User: What is the target, and where is the site?

Expert: It is a histidine kinase from Legionella anisa, possibly just one domain. The site spans a group of strands and the neighboring helical surface.

User: The target sequence is: MQKINEHTDLLKNKIDSIFKYAAQEKITEKPTDIHNLITEIISLFSYEIKHHKISLILNFQRNAPNFHIDRFQIRHVLFRLLKQCIHTVEKNKLHRAKLEIQTYMDKNTMRILIKSNFLINEEDFENELTYCHTFLDKDSGVLLAELFPHSICFQLKAFQQR

The starting binder, a nanobody, is: EVQLVESGGGQVETGGSLRLSCQASGSTFSEYLMAWFRQRPGKEREFVATILRSESITTYGSSVKGRFTISRDNAKSTVYLQMNSLKPEDTAVYYCYAMGPFSESWGQGTQVTVSS

Co-folded model of the target and the binder:
């Protein structure tokens, strides 16, 4: 049990490093299905979600458009945010944790909410929010992130190709 | 939903300073991330600065870092942008922006013109 958790933590740290490296390269933005990206990231945590008996609910906007984005940057942001949510459950030994990932469109903007039934500690997420905001200097799309007591809200604005 | 009204724009010479204000009404201001964006002539709207609800994190666009300072006064429901060492390329319409968990709002914008 403890050795499995240490092995899983080592794998997640390696994945984090690979995703960080990939996110630093400038690549051509491509049409990206955000819901597929979210589910790919969730699958990386399937063991931890099952092990901690986390109730995960997906509430995705129907017929959402693809977004022209740098998918590696968004992938890394989602990975780090979800990793930190699961770490909060683990650190505080929560037994009935719920997470809901909701997406919805507001005009040309997709809002992504990671909602919880537990308080999200600002101190634990400060580095993740700082990292999310490093992408505010990019022309690829605006990524704003904010921590609320029971949710992380971030916004992905689509820009049309010229 | 929150309503935003910008003020403090105007004309200033290169090297000068301006302070923009954005007054919020209609909702609890302290529940919003606040930001400034700008749209320079012929360009897309671009990020300038943001400040979290707790004020613990401020972030700036690379072209304004070190010259601009965002701040907020939750008691007055106001966000500010102090712009120092202004350059002609800072000429733009500046927009106040608010993000809550379920909504976003934009102000109408205020013009800043920096002359040579």
């Amino acid at each position: 049990m403890q050795k499995i958790n240490e092995h899983t933590d080592l794998l997640k740290n390696k994945i984090d490093s690979i995703f960080k490296y990939a996110a630093q390269e400038k690549i051509t933005e491509k049409p990206t299905d955000i819901h597929n990206l979210i589910t790919e990231i969730i699958s990386l945590f399937s063991y931890e979600i099952k092990h901690h008996k986390i109730s995960l609910i997906l509430n995705f906007q129907r017929n959402a458009p693809n977004f022209h984005i740098d998918r590696f940057q968004i992938r890394h942001v989602l990975f780090r945010l979800l990793k930190q949510c699961i770490h909060t459950v683990e650190k505080n030994k929560l037994h009935r944790a719920k997470l809901e990932i909701q997406t919805y469109m507001d005009k040309n903007t997709m809002r992504i909410l990671i909602k919880s039934n537990f308080l999200i500690n600002e101190e634990d997420f400060e580095n993740e929010l700082t990292y999310c905001h490093t992408f505010l200097d990019k022309d690829s799309g605006v990524l704003l992130a904010e921590l609320f007591p029971h949710s992380i809200c971030f916004q992905l604005k689509a820009f049309q190709q010229r | 939903e929150v309503q935003l009204v910008e003020s403090g724009g105007g004309q200033v010479e290169t090297g000068g300073s301006l302070r923009l204000s954005c007054q919020a009404s209609g909702s609890t201001f302290s529940e919003y991330l606040m930001a400034w964006f700008r749209q320079r002539p012929g360009k897309e709207r671009e990020f300038v600065a943001t400040i979290l609800r707790s004020e613990s994190i401020t972030t700036y666009g690379s072209s304004v870092k070190g010259r601009f300072t965002i701040s907020r006064d939750n008691a007055k429901s106001t966000v500010y942008l102090q712009m120092n060492s202004l350059k002609p390329e800072d000429t733009a319409v500046y927009y106040c922006y608010a993000m809550g968990p379920f909504s976003e709002s934009w102000g109408q914008g205020t013009q800043v013109t920096v002359s040579s």

How should I read the results?

Expert: Structures and binding outcomes alike are computer predictions, not measurements. Numbering is sequential along each chain, not an antibody scheme. Each design edits the baseline, the best nanobody so far.

User: How does R53F/S103Y fare? Arg53 in CDR2 packs against target Glu146 and Phe148 and hydrogen-bonds to the Leu147 backbone. In CDR3, Ser103's backbone bonds to target Arg111.

Expert: It is predicted to bind far worse, with no reliable pose. Phenylalanine lacks arginine's charge and side-chain hydrogen bonding, which may matter, though either edit could be responsible.

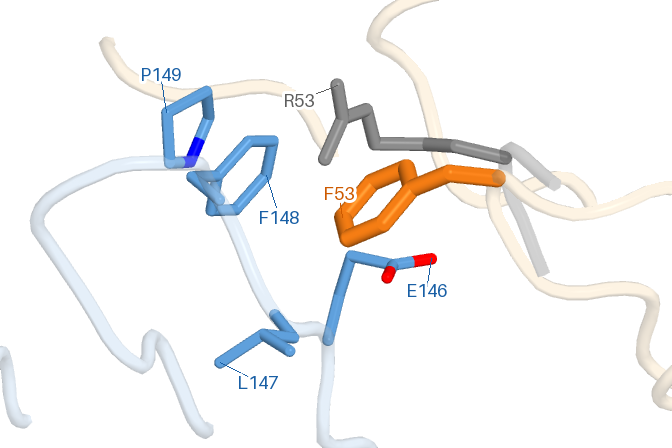
R53F overlaid on the baseline pose near target Glu146, Leu147 and Phe148, with old side chains gray, new ones orange and target residues blue. Throughout, dashed lines are the polar contacts of just the one model drawn; a bond that most other predictions lack is treated as absent in the text.

User: And T50S/I57F/S103P? In CDR2, Thr50 grazes target His133, Leu136 and Leu144, while Ile57 rests against target Glu126.

Expert: This ranks far lower, and its placement is uncertain. Proline restricts the backbone and removes its hydrogen-bond donor, a possible problem where Ser103 meets the target.

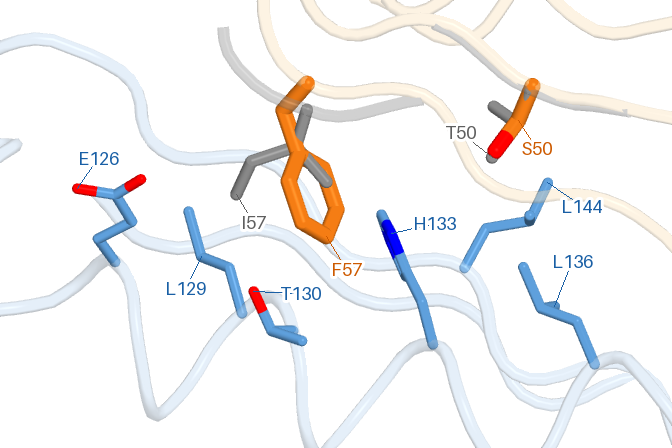
I57F/T50S overlaid on the baseline pose near target Glu126, His133 and Leu144.

User: What about T50V/I57Y/S103I, at the same positions?

Expert: Affinity is expected to fall sharply, again without a dependable pose. Both designs put a ring at 57, perhaps crowding the target helix, but that edit is never isolated.

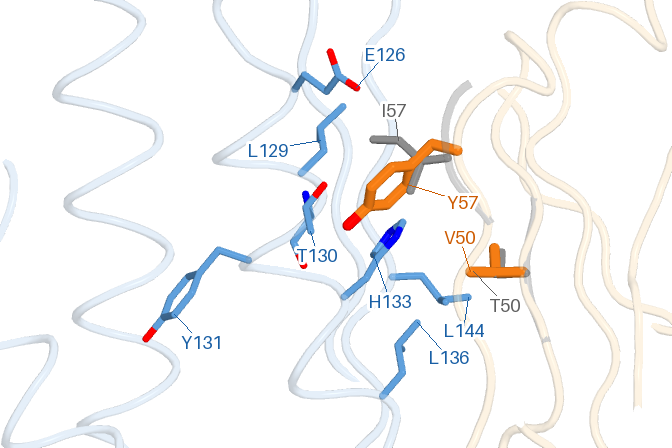
I57Y/T50V overlaid on the baseline pose near target Glu126, Thr130 and His133.

User: How about L52Q/G100V/S103Y? Leu52 in CDR2 lies against target Glu146, and Gly100 in CDR3, like Ser103, bonds through its backbone to target Arg111.

Expert: It is predicted to bind more weakly. No trustworthy pose emerges to explain why. Every design replacing Ser103 has fallen, though always with other edits.

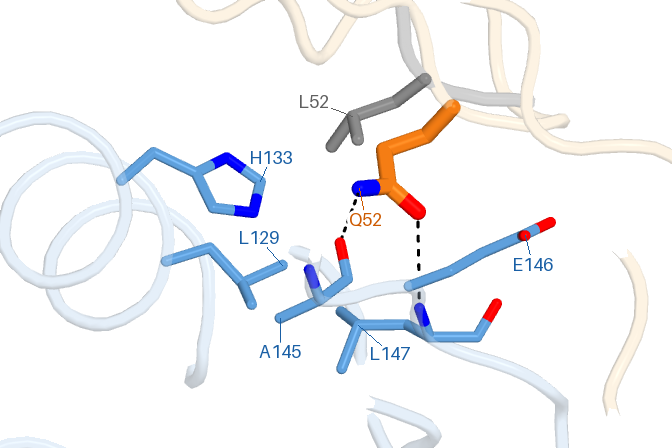
L52Q near target Leu129, His133 and Glu146.

User: What does R53K/S56G do? Besides replacing Arg53, it changes Ser56 in CDR2, which hydrogen-bonds to target Glu122.

Expert: The design is far inferior by the score and has no settled pose. Lysine keeps the charge, so arginine's flat, hydrogen-bonding tip may matter, or losing the serine may be costly.

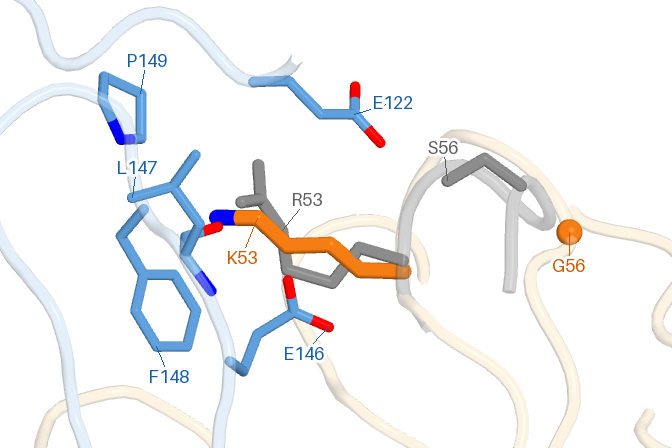
R53K/S56G overlaid on the baseline pose near target Glu122, Glu146 and Phe148.

User: And G100A/F102Y in CDR3? Gly100 bonds to target Arg111. Phe102 packs against target Leu113 and makes a backbone bond to target Tyr104.

Expert: This is predicted to bind better and becomes the baseline. Ala100 keeps its backbone bond. Tyr102 adds hydrogen bonds to target Gln102 and Lys115, with broader packing, and binder Glu104 gains a salt bridge to target Arg111. The hydroxyl plausibly suits the polar rim of this patch, while alanine may steady the loop.

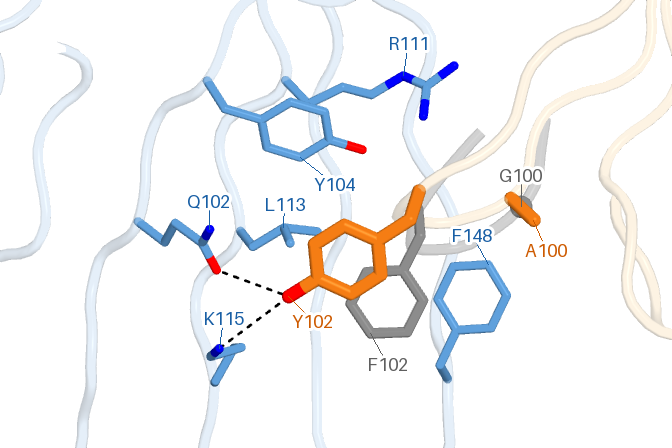
F102Y/G100A near target Gln102, Tyr104, Arg111, Leu113 and Lys115.

User: What about L33M/T59D? Leu33 in CDR1 contacts target Leu144 and Glu146, and Thr59 in CDR2 now hydrogen-bonds to target His133.

Expert: Predicted binding is much weaker, with no convincing pose. Aspartate may be unwelcome near so many acidic target residues, or flexible methionine may fit less snugly.

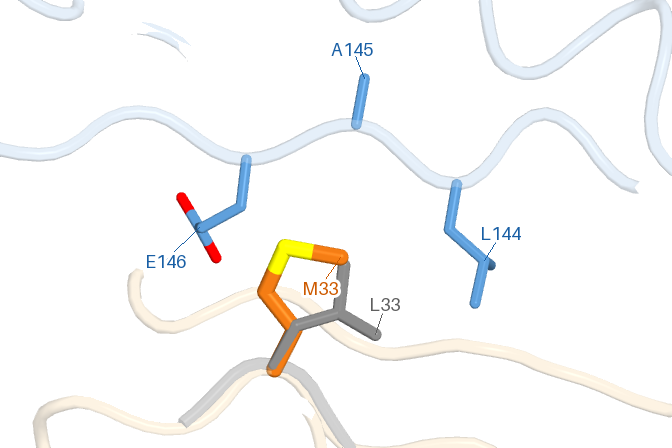
L33M overlaid on the baseline pose near target Leu144, Ala145 and Glu146.

User: How does L52V/S56R compare? Leu52 touches target Glu146, and Ser56 bonds to target Glu122.

Expert: It ranks far higher, so both edits carry forward. Val52 still meets Glu146, while Arg56 forms a salt bridge with target Glu126. A long, positive side chain probably suits this acidic helix, although valine's share cannot be separated.

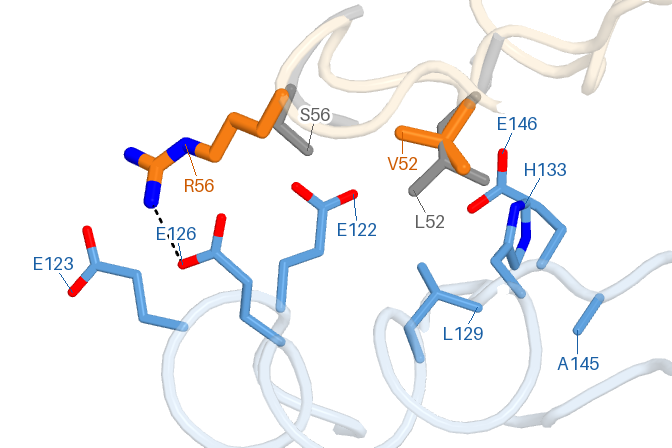
L52V/S56R near target Glu122, Glu123, Glu126 and Glu146.

User: And F29L/E31N/E104D? In CDR1, Phe29 has no consistent target contact and Glu31 only brushes target Phe148. Glu104 in CDR3 pairs with target Arg111 but lies near the like-charged target Asp106.

Expert: The edits are expected to enhance affinity, and this becomes the baseline. Their contacts are essentially unchanged and do not explain the gain. Removing a negative charge at 31 might help against an acidic surface.

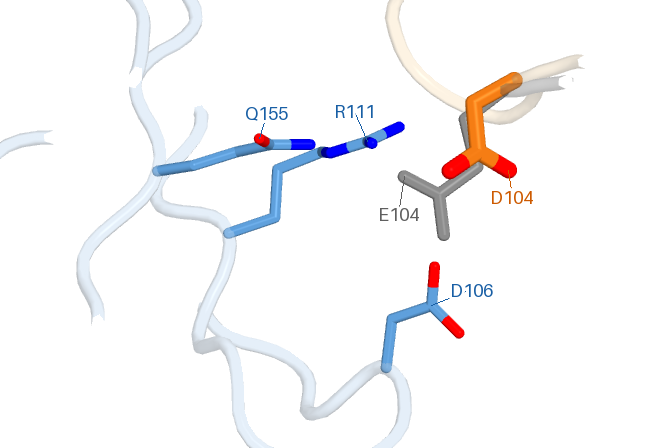
E104D near target Asp106, Arg111 and Gln155.

User: What happens with R53N/R56I? In this baseline, Arg53 also forms a salt bridge with target Glu122, and Arg56 pairs with target Glu123 and Glu126.

Expert: It is predicted to bind far worse, and no clear pose remains. Neither neutral replacement can form a salt bridge, a likely reason for the drop.

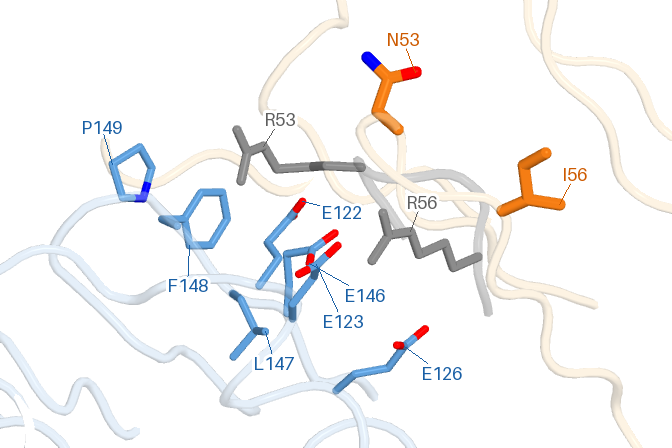
R53N/R56I overlaid on the baseline pose near target Glu122, Glu123, Glu126 and Glu146.

User: How about M99L/Y102W? Met99 in CDR3 lies across target Arg111, Leu144, Cys153 and Gln155, while Tyr102 bonds to target Gln102 and Lys115.

Expert: This ranks lower. Leu99 no longer reaches Gln155, and Trp102 keeps contact with target Leu113 but loses tyrosine's side-chain bonds. Binder Tyr97, Ala100 and Pro101 also lose their bonds to target Arg111, suggesting the loop sits less well.

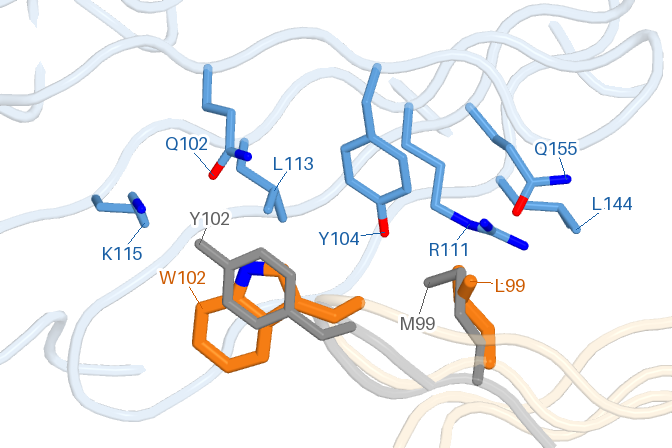
M99L/Y102W near target Gln102, Arg111, Lys115 and Gln155.

User: And T59I/Y102S? Thr59 bonds to target His133 and touches Leu136. Tyr102's ring rests against target Gln102, Tyr104 and Leu113.

Expert: Affinity is expected to decrease. Ile59 packs against both of threonine's partners without the hydrogen bond, and Ser102 makes only a backbone bond to target Tyr104. Serine has a hydroxyl but presumably lacks tyrosine's reach and packing surface.

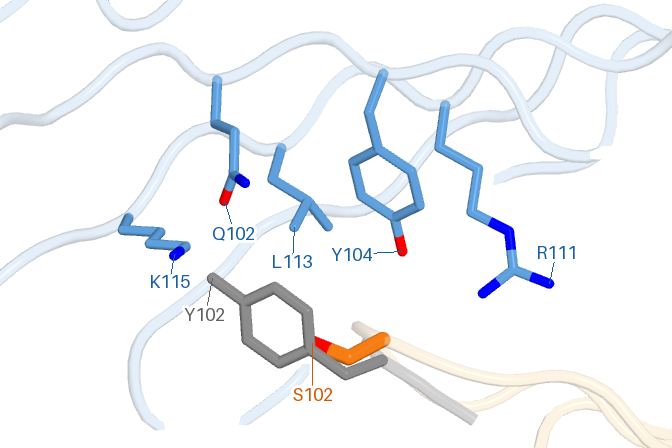
Y102S near target Gln102, Tyr104, Leu113 and Lys115.

User: What about L33A/R56S/Y102F? Leu33 meets target Leu144 and Glu146, Arg56 the helix glutamates, and Tyr102 target Gln102 and Lys115.

Expert: By the score it is far inferior, with no credible pose. It reverses edits from two improved designs and shortens Leu33, so lost polar contacts and lost packing could both contribute.

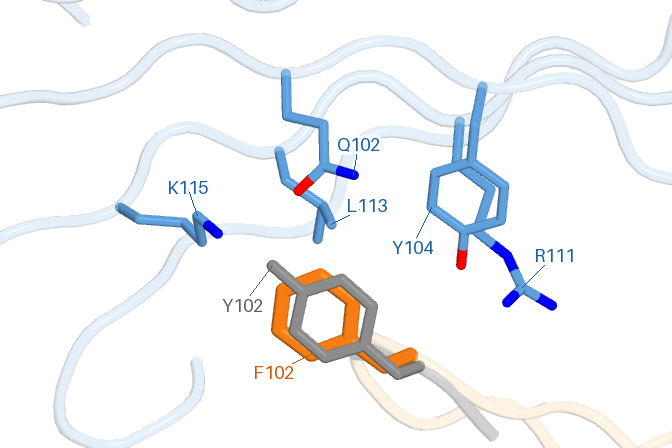
Y102F near target Gln102, Tyr104, Leu113 and Lys115.

User: How does S54A/T59R do? Ser54 in CDR2 now only skims target Glu122, and Thr59 contacts target His133 and Leu136.

Expert: It is predicted to bind more weakly. Yet Arg59 keeps the His133 bond and adds bonds to the target backbone at Leu136 and Leu143, while binder Lys65 pairs with target Asp137. Ala54 stays peripheral. These richer contacts do not account for the decline.

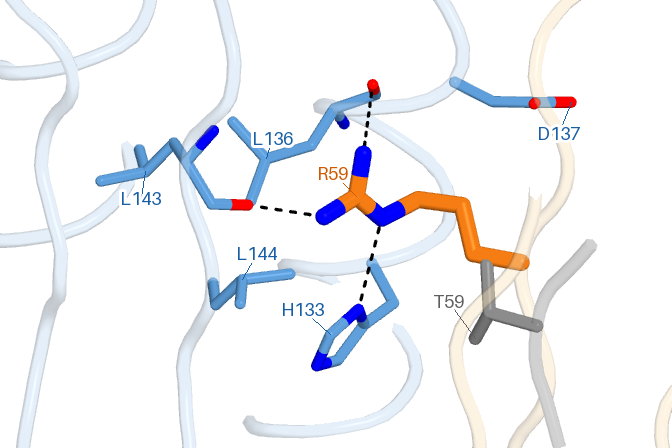
T59R near target His133, Leu136, Asp137 and Leu143.

User: And N31F/V52H? Asn31 lightly touches target Phe148, and Val52 sits against target Leu129 and Glu146.

Expert: This ranks far lower, with its position on the target unresolved. Histidine may be too large or polar beside Leu129, consistent with the earlier glutamine design, but Phe31 could also be responsible.

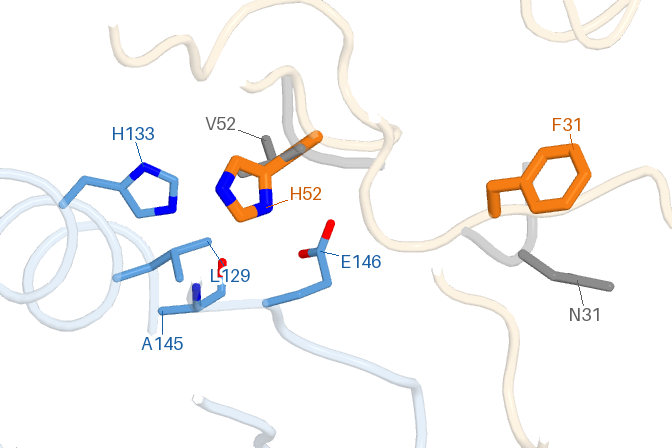
V52H/N31F overlaid on the baseline pose near target Leu129, His133 and Glu146.

User: What about R56Y/T59Y? Arg56 pairs with target Glu123 and Glu126, and Thr59 bonds to target His133.

Expert: The pair is expected to reduce affinity greatly. Tyr56 makes no lasting contact, and Tyr59 lies against target His133 and Leu136 without hydrogen bonding. The missing salt bridges probably matter, as every design removing Arg56 falls steeply.

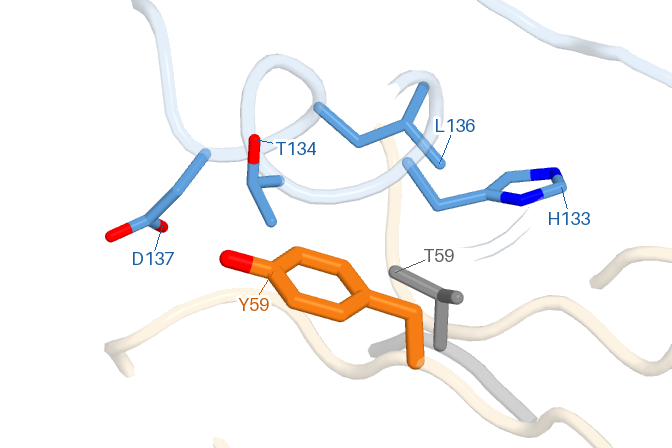
T59Y near target His133, Thr134, Leu136 and Asp137.

User: Which design is best overall?

Expert: The one carrying F29L/E31N/L52V/S56R/G100A/F102Y/E104D. It is predicted to bind far more tightly than the start, with a confidently modelled interface.

Its sequence is: EVQLVESGGGQVETGGSLRLSCQASGSTLSNYLMAWFRQRPGKEREFVATIVRSERITTYGSSVKGRFTISRDNAKSTVYLQMNSLKPEDTAVYYCYAMAPYSDSWGQGTQVTVSS

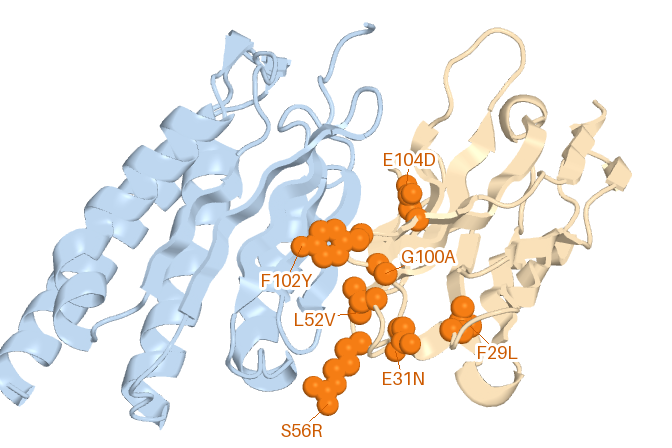
The final complex, with the target pale blue, the binder pale orange and side chains that differ from the start as orange spheres.

User: What does this target want from a binder?

Expert: The predictions favor arginines at binder positions 53 and 56, facing target Glu122, Glu123 and Glu126, with compact Val52 against target Leu129. Binder Leu33, Phe37, Tyr97 and Met99 supply hydrophobic cover for target Leu144, while Ile57 and the small, polar Thr59 meet target His133.

In CDR3, they favor tyrosine at 102, combining ring packing with hydrogen bonds to target Gln102 and Lys115. Binder Ala100 and Pro101 offer backbone bonds to target Arg111, and Asp104 offers it an opposite charge.

They disfavor replacing either arginine, Leu33, Thr59, Tyr102 or Ser103, and placing rings at 52 or 57. Because every design combines edits, these preferences for individual positions remain inferences.